A phenylalanine in a loop, with hydrophobic side chains and a run of glutamates nearby, marked the binding site on the target, a response regulator transcription factor from Chitinophaga. The binder was a nanobody.

Target sequence: MKRILVIEDDLLMIHVVELIIQKEGHHADLAYNGKEAAMLLGTYDYDLVIADLKLPFPYLDDLSAQLRNQRARRPMPVILVLPAYFVMDSISSWFGMEAEEIIIRPFSPVELTSKIQALLN

Starting nanobody: QVQLVESGGGSVQAGGSLRLSCAASGYSLSDLAIGWFRQAPGKEREGVAALLPKYGLTYYADSVKGRFTVSLDNAKNTVYLQMNSLKPEDTALYYCAATKRRLIGSLKPEDYDYWGQGTQVTVSA

In silico complex, binder last:
Amino acid sequence: MKRILVIEDDLLMIHVVELIIQKEGHHADLAYNGKEAAMLLGTYDYDLVIADLKLPFPYLDDLSAQLRNQRARRPMPVILVLPAYFVMDSISSWFGMEAEEIIIRPFSPVELTSKIQALLN
Amino acid sequence: QVQLVESGGGSVQAGGSLRLSCAASGYSLSDLAIGWFRQAPGKEREGVAALLPKYGLTYYADSVKGRFTVSLDNAKNTVYLQMNSLKPEDTALYYCAATKRRLIGSLKPEDYDYWGQGTQVTVSA
């Protein structure tokens, strides 16, 4: 059993992702914005972070700083979910960050499941 | 081993255009993070553009935004830097660079592992 953080502001999508994680036998914490994500990252150790960076996204700078800090302490793979079209300048605080996987929306449950399995096994 | 060879440099008057090429061998450019860099005499190497082709991600330094564009030809395993509205300040040795890491928008030379030998661009007033 692993602990996974899901960062997503769409209420339907976040619960779809939660169900996928639970079906794989893992625990999901849910953050609906960057502020909640930063609080959870400060409270728990996560085995994986799934961050949907749709734009505009509040608290992106705080989130990127927290993720960089946590990854400097221990391995914590990150899946970034990006829209098909976006402006790179809006995620400039993420420049230079290595992501273990990047998924372009829209994505299928099968695609996300496959990436989770590859990163946690 | 990734090998990179730049070409297309030359001399041009201010306001002119040049297109640089970076041909790769040993690895597909579409699976790499790619950067264009330049170094003027007496200056440090600086990032010009970054490309993560698999995901269609591109980023440009402010000094070249709107004037320079990158593109990829997968069939030729070649990346291009189209340089328009050239200024004397663009005079430099231009490099392409690559890494196998999935970096987002990096214009830092230390983030790249593989480098070409460079191609000179000279822009006269």

None of these nanobodies was made or assayed, and all structures and binding effects were predictions. Residues were numbered sequentially along each chain, not by an antibody scheme.

Initially, the binder's CDR2 covered the hydrophobic patch: Tyr55 lay against target Ile102 and Ile104, Leu57 against target Leu82, Phe86 and Met88, and Tyr59 against target Met88 and Phe95. CDR3 residues 101 to 104 followed the target loop from Gly96 to Glu100. Each step altered the best design so far, called the template.

## Step 1: Histidine at 102

Swapping the binder's arginine 102 to histidine was predicted to weaken binding. The arginine had paired backbones with target Ala99 and hydrogen bonded to the backbone of Glu100. Histidine is shorter and mostly uncharged, but the variant could not be placed reliably, so its contacts were unknown.

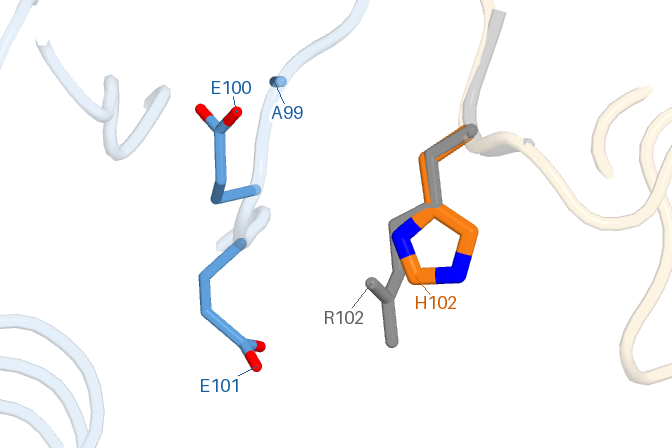
Arginine 102 (gray) to histidine (orange), with target Ala99, Glu100 and Glu101 (blue). The close-ups each come from a single predicted structure, whose polar contacts are dashed; a bond that most other predictions lack is treated as absent in the text.

## Step 2: Tyrosine at 103, leucine at 104

Together, leucine 103 to tyrosine and isoleucine 104 to leucine were computed to be highly unfavorable. Binder Leu103 had rested on target Glu98, while binder Ile104 touched target Leu80 and paired backbones with Gly96 and Met97. No dependable model emerged, and neither swap could be blamed alone.

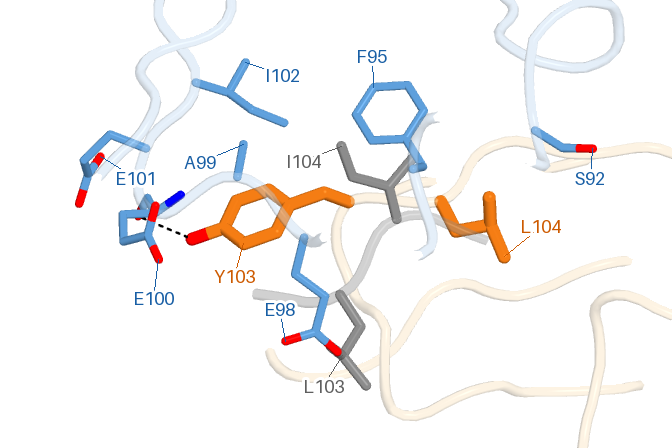
Leucine 103 to tyrosine and isoleucine 104 to leucine, near target Phe95 and Glu98 through Ile102.

## Step 3: Lysine at 102

Changing arginine 102 to lysine was expected to enhance affinity. Lysine kept the backbone bond to target Ala99 and exchanged the Glu100 bond for a salt bridge to Glu101 and packing against target Glu101 and Ile102. Its slender, flexible chain may have fitted this strand better, although contacts with target Leu80, Leu82 and Met97 were lost elsewhere. This variant became the template.

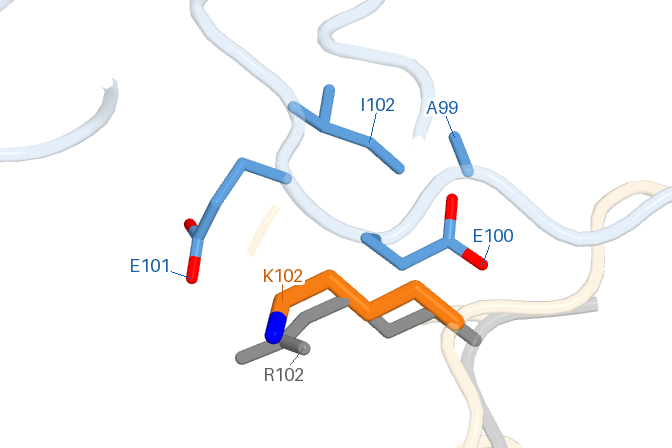
Arginine 102 to lysine, beside target Ala99 through Ile102.

## Step 4: Phenylalanine at 59, arginine at 111

Tyrosine 59 to phenylalanine, combined with aspartate 111 to arginine, was predicted to diminish binding sharply. The new ring kept target Met88 and Phe95 and added Ile91. In CDR3, where aspartate had only grazed target Gly96, arginine bonded to that residue's backbone and formed a salt bridge with target Glu98. These added contacts did not explain the decline.

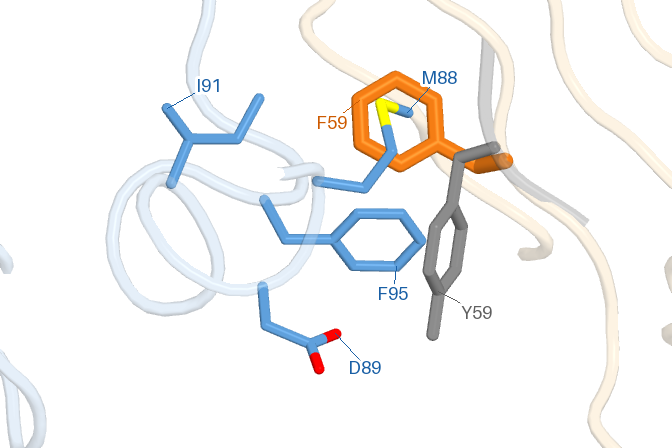
Tyrosine 59 to phenylalanine, with target Met88, Asp89, Ile91 and Phe95.

## Step 5: Isoleucine at 103

The swap of leucine 103 to isoleucine was computed to be favorable. Both side chains lay against target Glu98, and binder Lys102 stopped packing against target Glu101, so the contacts offered no clear cause. Isoleucine branches near the backbone and favors extended conformations, which might have steadied CDR3. It joined Lys102 in the template.

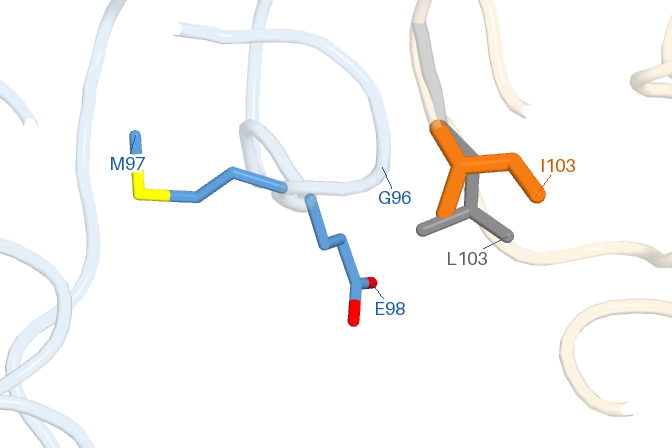
Leucine 103 to isoleucine, beside target Gly96, Met97 and Glu98.

## Step 6: Serine at 33

Changing alanine 33 to serine left predicted binding about the same. Neither residue at this CDR1 position made a lasting contact with the target, and the template kept alanine.

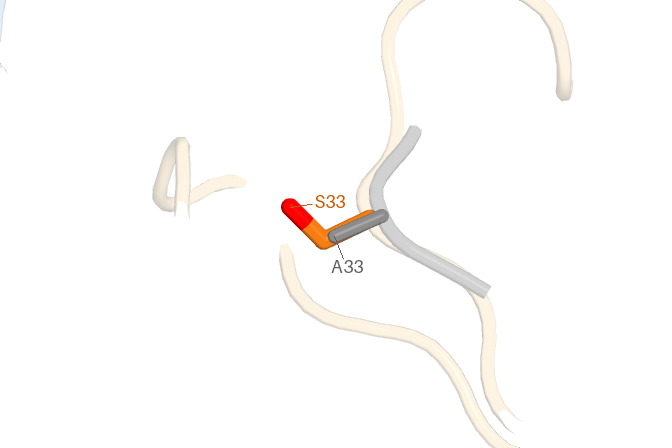
Alanine 33 to serine, with no target residue close enough to draw.

## Step 7: Phenylalanine at 59

On its own, tyrosine 59 to phenylalanine was expected to reduce affinity. The ring still met target Met88 and Phe95, while CDR3 gained contacts with target Gly96 and Met97 and lost its contact with Phe95. Only a hydroxyl had been removed, suggesting that this position benefited from a polar tip.

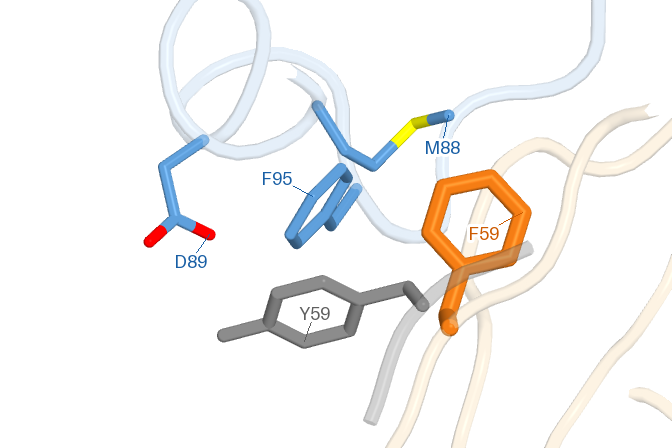
Tyrosine 59 to phenylalanine, near target Met88, Asp89 and Phe95.

## Step 8: Arginine at 102

Returning lysine 102 to arginine was predicted to weaken binding. Arginine retained the contacts with target Ala99 and Ile102, adding a hydrogen bond to Glu100 and a salt bridge to Glu101, which lysine no longer made in this template. Elsewhere contacts came and went, with binder Tyr55 leaving target Ile104. The extra polar bonds evidently did not guarantee a better fit.

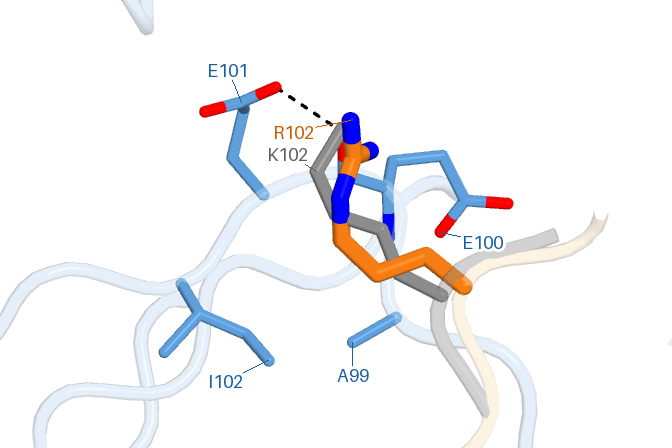
Lysine 102 to arginine, alongside target Ala99 through Ile102.

## Step 9: Serine at 111

Aspartate 111 to serine was computed to be strongly unfavorable. The aspartate had scarcely reached target Gly96, yet the serine variant yielded no trustworthy binding geometry. One possibility was that the carboxylate helped hold CDR3 in shape, which would also fit the result with arginine in step 4.

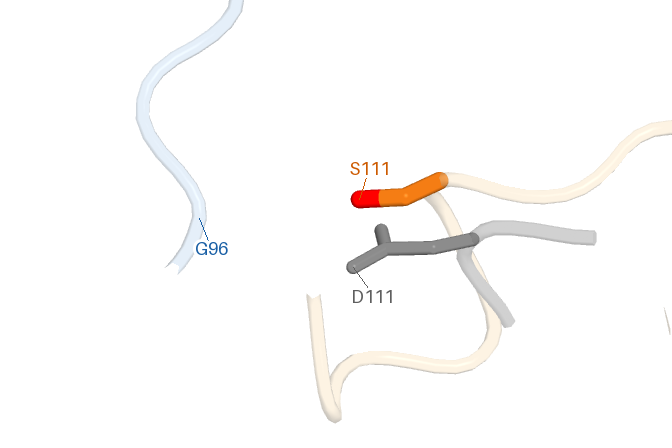
Aspartate 111 to serine, near target Gly96.

## Step 10: Arginine at 57

Swapping leucine 57 to arginine was expected to reduce affinity greatly. Leucine had touched target Phe86 and Met88, whereas arginine kept Phe86, lost Met88 and bonded to the backbone of target Ala84. That bond probably could not repay the cost of putting a charge on a hydrophobic surface.

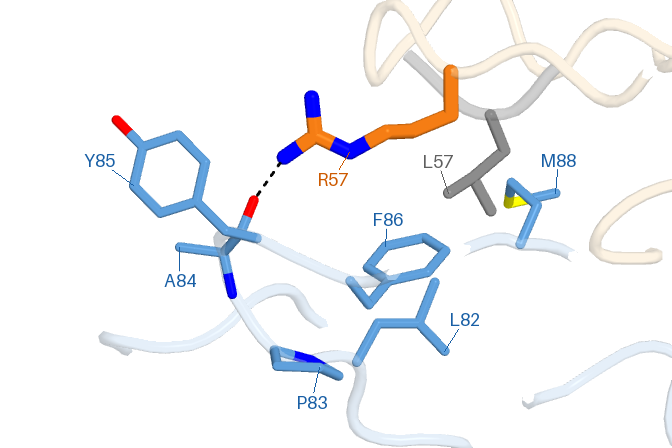
Leucine 57 to arginine, among target Leu82, Ala84, Phe86 and Met88.

## Step 11: Serine at 33, arginine at 59

Alanine 33 to serine and tyrosine 59 to arginine were together predicted to boost binding. Binder Ser33 made no steady contact, and Arg59 kept target Phe95 while releasing Met88. Binder Leu57 regained target Leu82, and CDR3 gained contacts with target Gly96 and Met97 while giving up some packing on Phe95, Glu98 and Ile102.

Because serine alone had made little difference to this same template, arginine was the likelier cause. Its charge may have suited nearby target Asp89, although no salt bridge between them appeared. Both swaps entered the template.

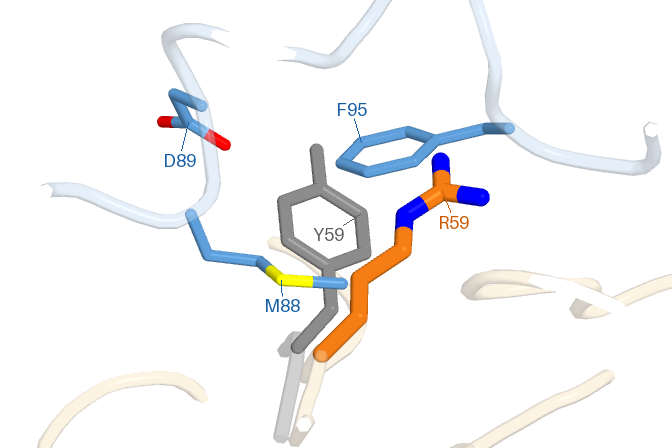
Tyrosine 59 to arginine, with target Met88, Asp89 and Phe95.

## Step 12: Threonine at 28

Serine 28 to threonine was computed to be roughly neutral. This CDR1 position did not engage the target consistently with or without the extra methyl group, and the swap was not retained.

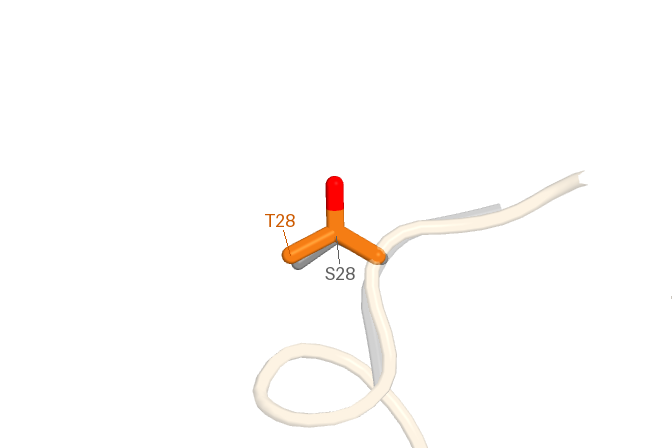
Serine 28 to threonine, with no target residue within drawing range.

## Step 13: Leucine at 58

Expected affinity hardly moved on changing threonine 58 to leucine. Although flanked by interface residues in CDR2, either side chain only brushed target Met88, so the added hydrophobic surface apparently went unused. Threonine stayed.

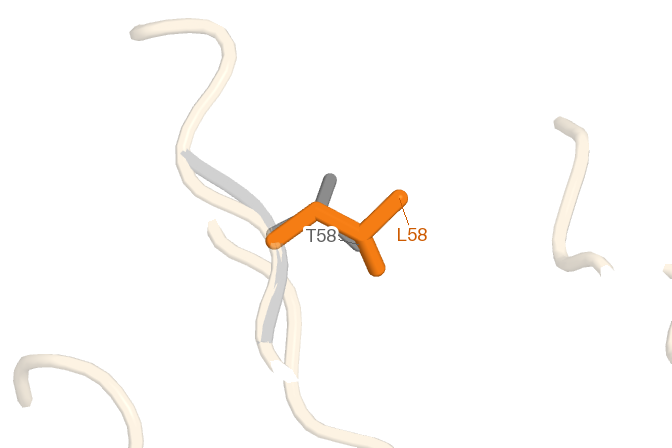
Threonine 58 to leucine, with no target residue near enough to show.

## Step 14: Tryptophan at 55, leucine at 104

Pairing tyrosine 55 to tryptophan with isoleucine 104 to leucine was predicted to weaken binding severely. Tryptophan, like tyrosine, covered target Ile102 and Ile104. The leucine preserved the contacts with target Leu80, Gly96 and Met97 and also reached Met88 and Trp94, leaving the loss unexplained. Both designs containing binder Leu104 had fared very poorly, but each carried a second swap.

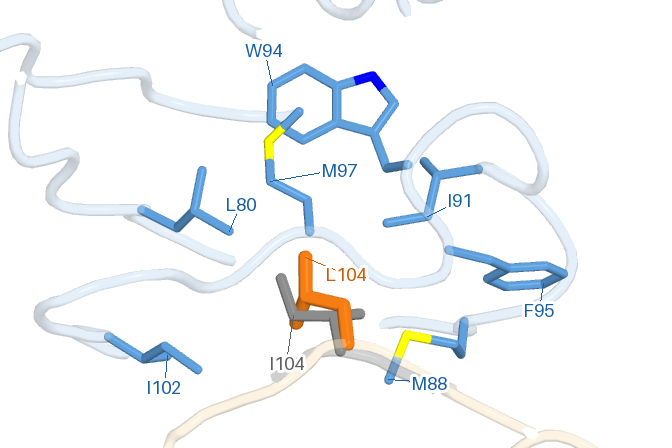
Isoleucine 104 to leucine, among target Leu80, Met88, Trp94 and Met97.

## Step 15: Tyrosine at 59, arginine at 102

Reverting arginine 59 to tyrosine and lysine 102 to arginine was computed to be unfavorable. Tyrosine added target Met88 and a hydrogen bond to Asp89, and arginine again bonded to target Glu100 and Glu101. However, binder Leu57 lost target Leu82, and binder Ile104 lost its backbone bond to target Met97. The result agreed with steps 8 and 11, without separating the two swaps.

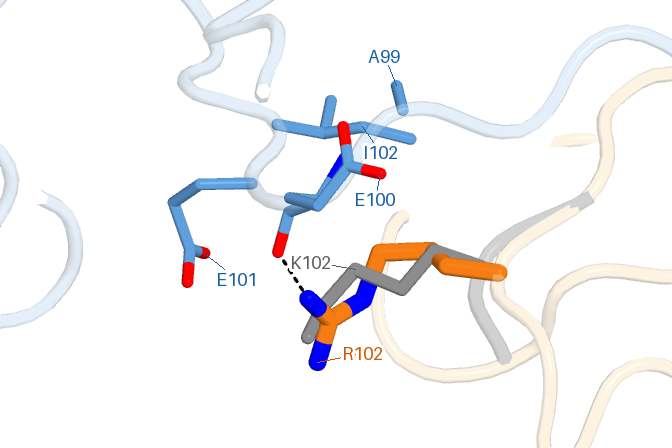
Lysine 102 to arginine, facing target Ala99 through Ile102.

## Step 16: Histidine at 102 revisited

Lysine 102 to histidine was predicted to diminish binding markedly. The backbone bond to target Ala99 survived, but packing against target Ile102 disappeared, and binder Leu57 lost target Leu82. As in step 1, histidine may have lacked the reach and positive charge suited to this acidic stretch.

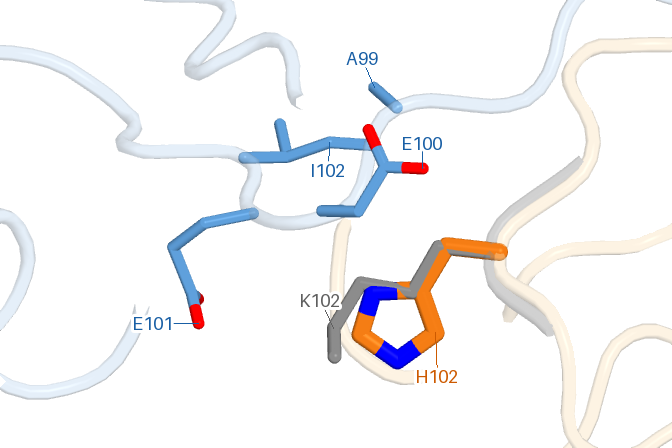
Lysine 102 to histidine, next to target Ala99 through Ile102.

## The resulting design

The best design was the template from step 11, carrying alanine 33 to serine, tyrosine 59 to arginine, arginine 102 to lysine and leucine 103 to isoleucine. Together these swaps were predicted to strengthen binding greatly over the start, and the interface was modelled with confidence.

Final nanobody: QVQLVESGGGSVQAGGSLRLSCAASGYSLSDLSIGWFRQAPGKEREGVAALLPKYGLTRYADSVKGRFTVSLDNAKNTVYLQMNSLKPEDTALYYCAATKRKIIGSLKPEDYDYWGQGTQVTVSA

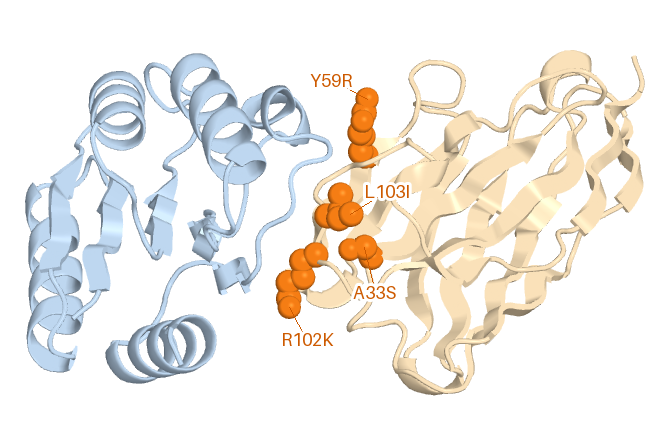
The final complex, with the target pale blue, the binder pale orange and the changed side chains as orange spheres.

On the hydrophobic patch, the predictions favored binder Tyr55 over target Ile102 and Ile104, and a nonpolar Leu57 against target Leu82, Phe86 and Met88. At binder position 59, beside target Phe95, they preferred a polar or charged tip, with arginine ahead of tyrosine and phenylalanine last.

Along the acidic loop and adjoining strand, they favored lysine at binder position 102, pairing backbones with target Ala99 and reaching target Ile102, followed by isoleucine at binder position 103. Binder Ile104 supplied backbone bonds to target Gly96 and Met97 and packing against Leu80. Salt bridges joined framework Lys65 to target Asp89 and binder Arg101 to target Glu98, though neither position was varied.

The predictions argued against giving the binder arginine at 57 or histidine at 102, and against replacing its Asp111. Larger aromatics at 55 or 103 and leucine at 104 were also disfavored, though only in paired swaps. Overall, they favored a binder that kept Leu57 on the hydrophobic patch and CDR3 paired with the target backbone, and additional contacts alone were a poor guide to improvement.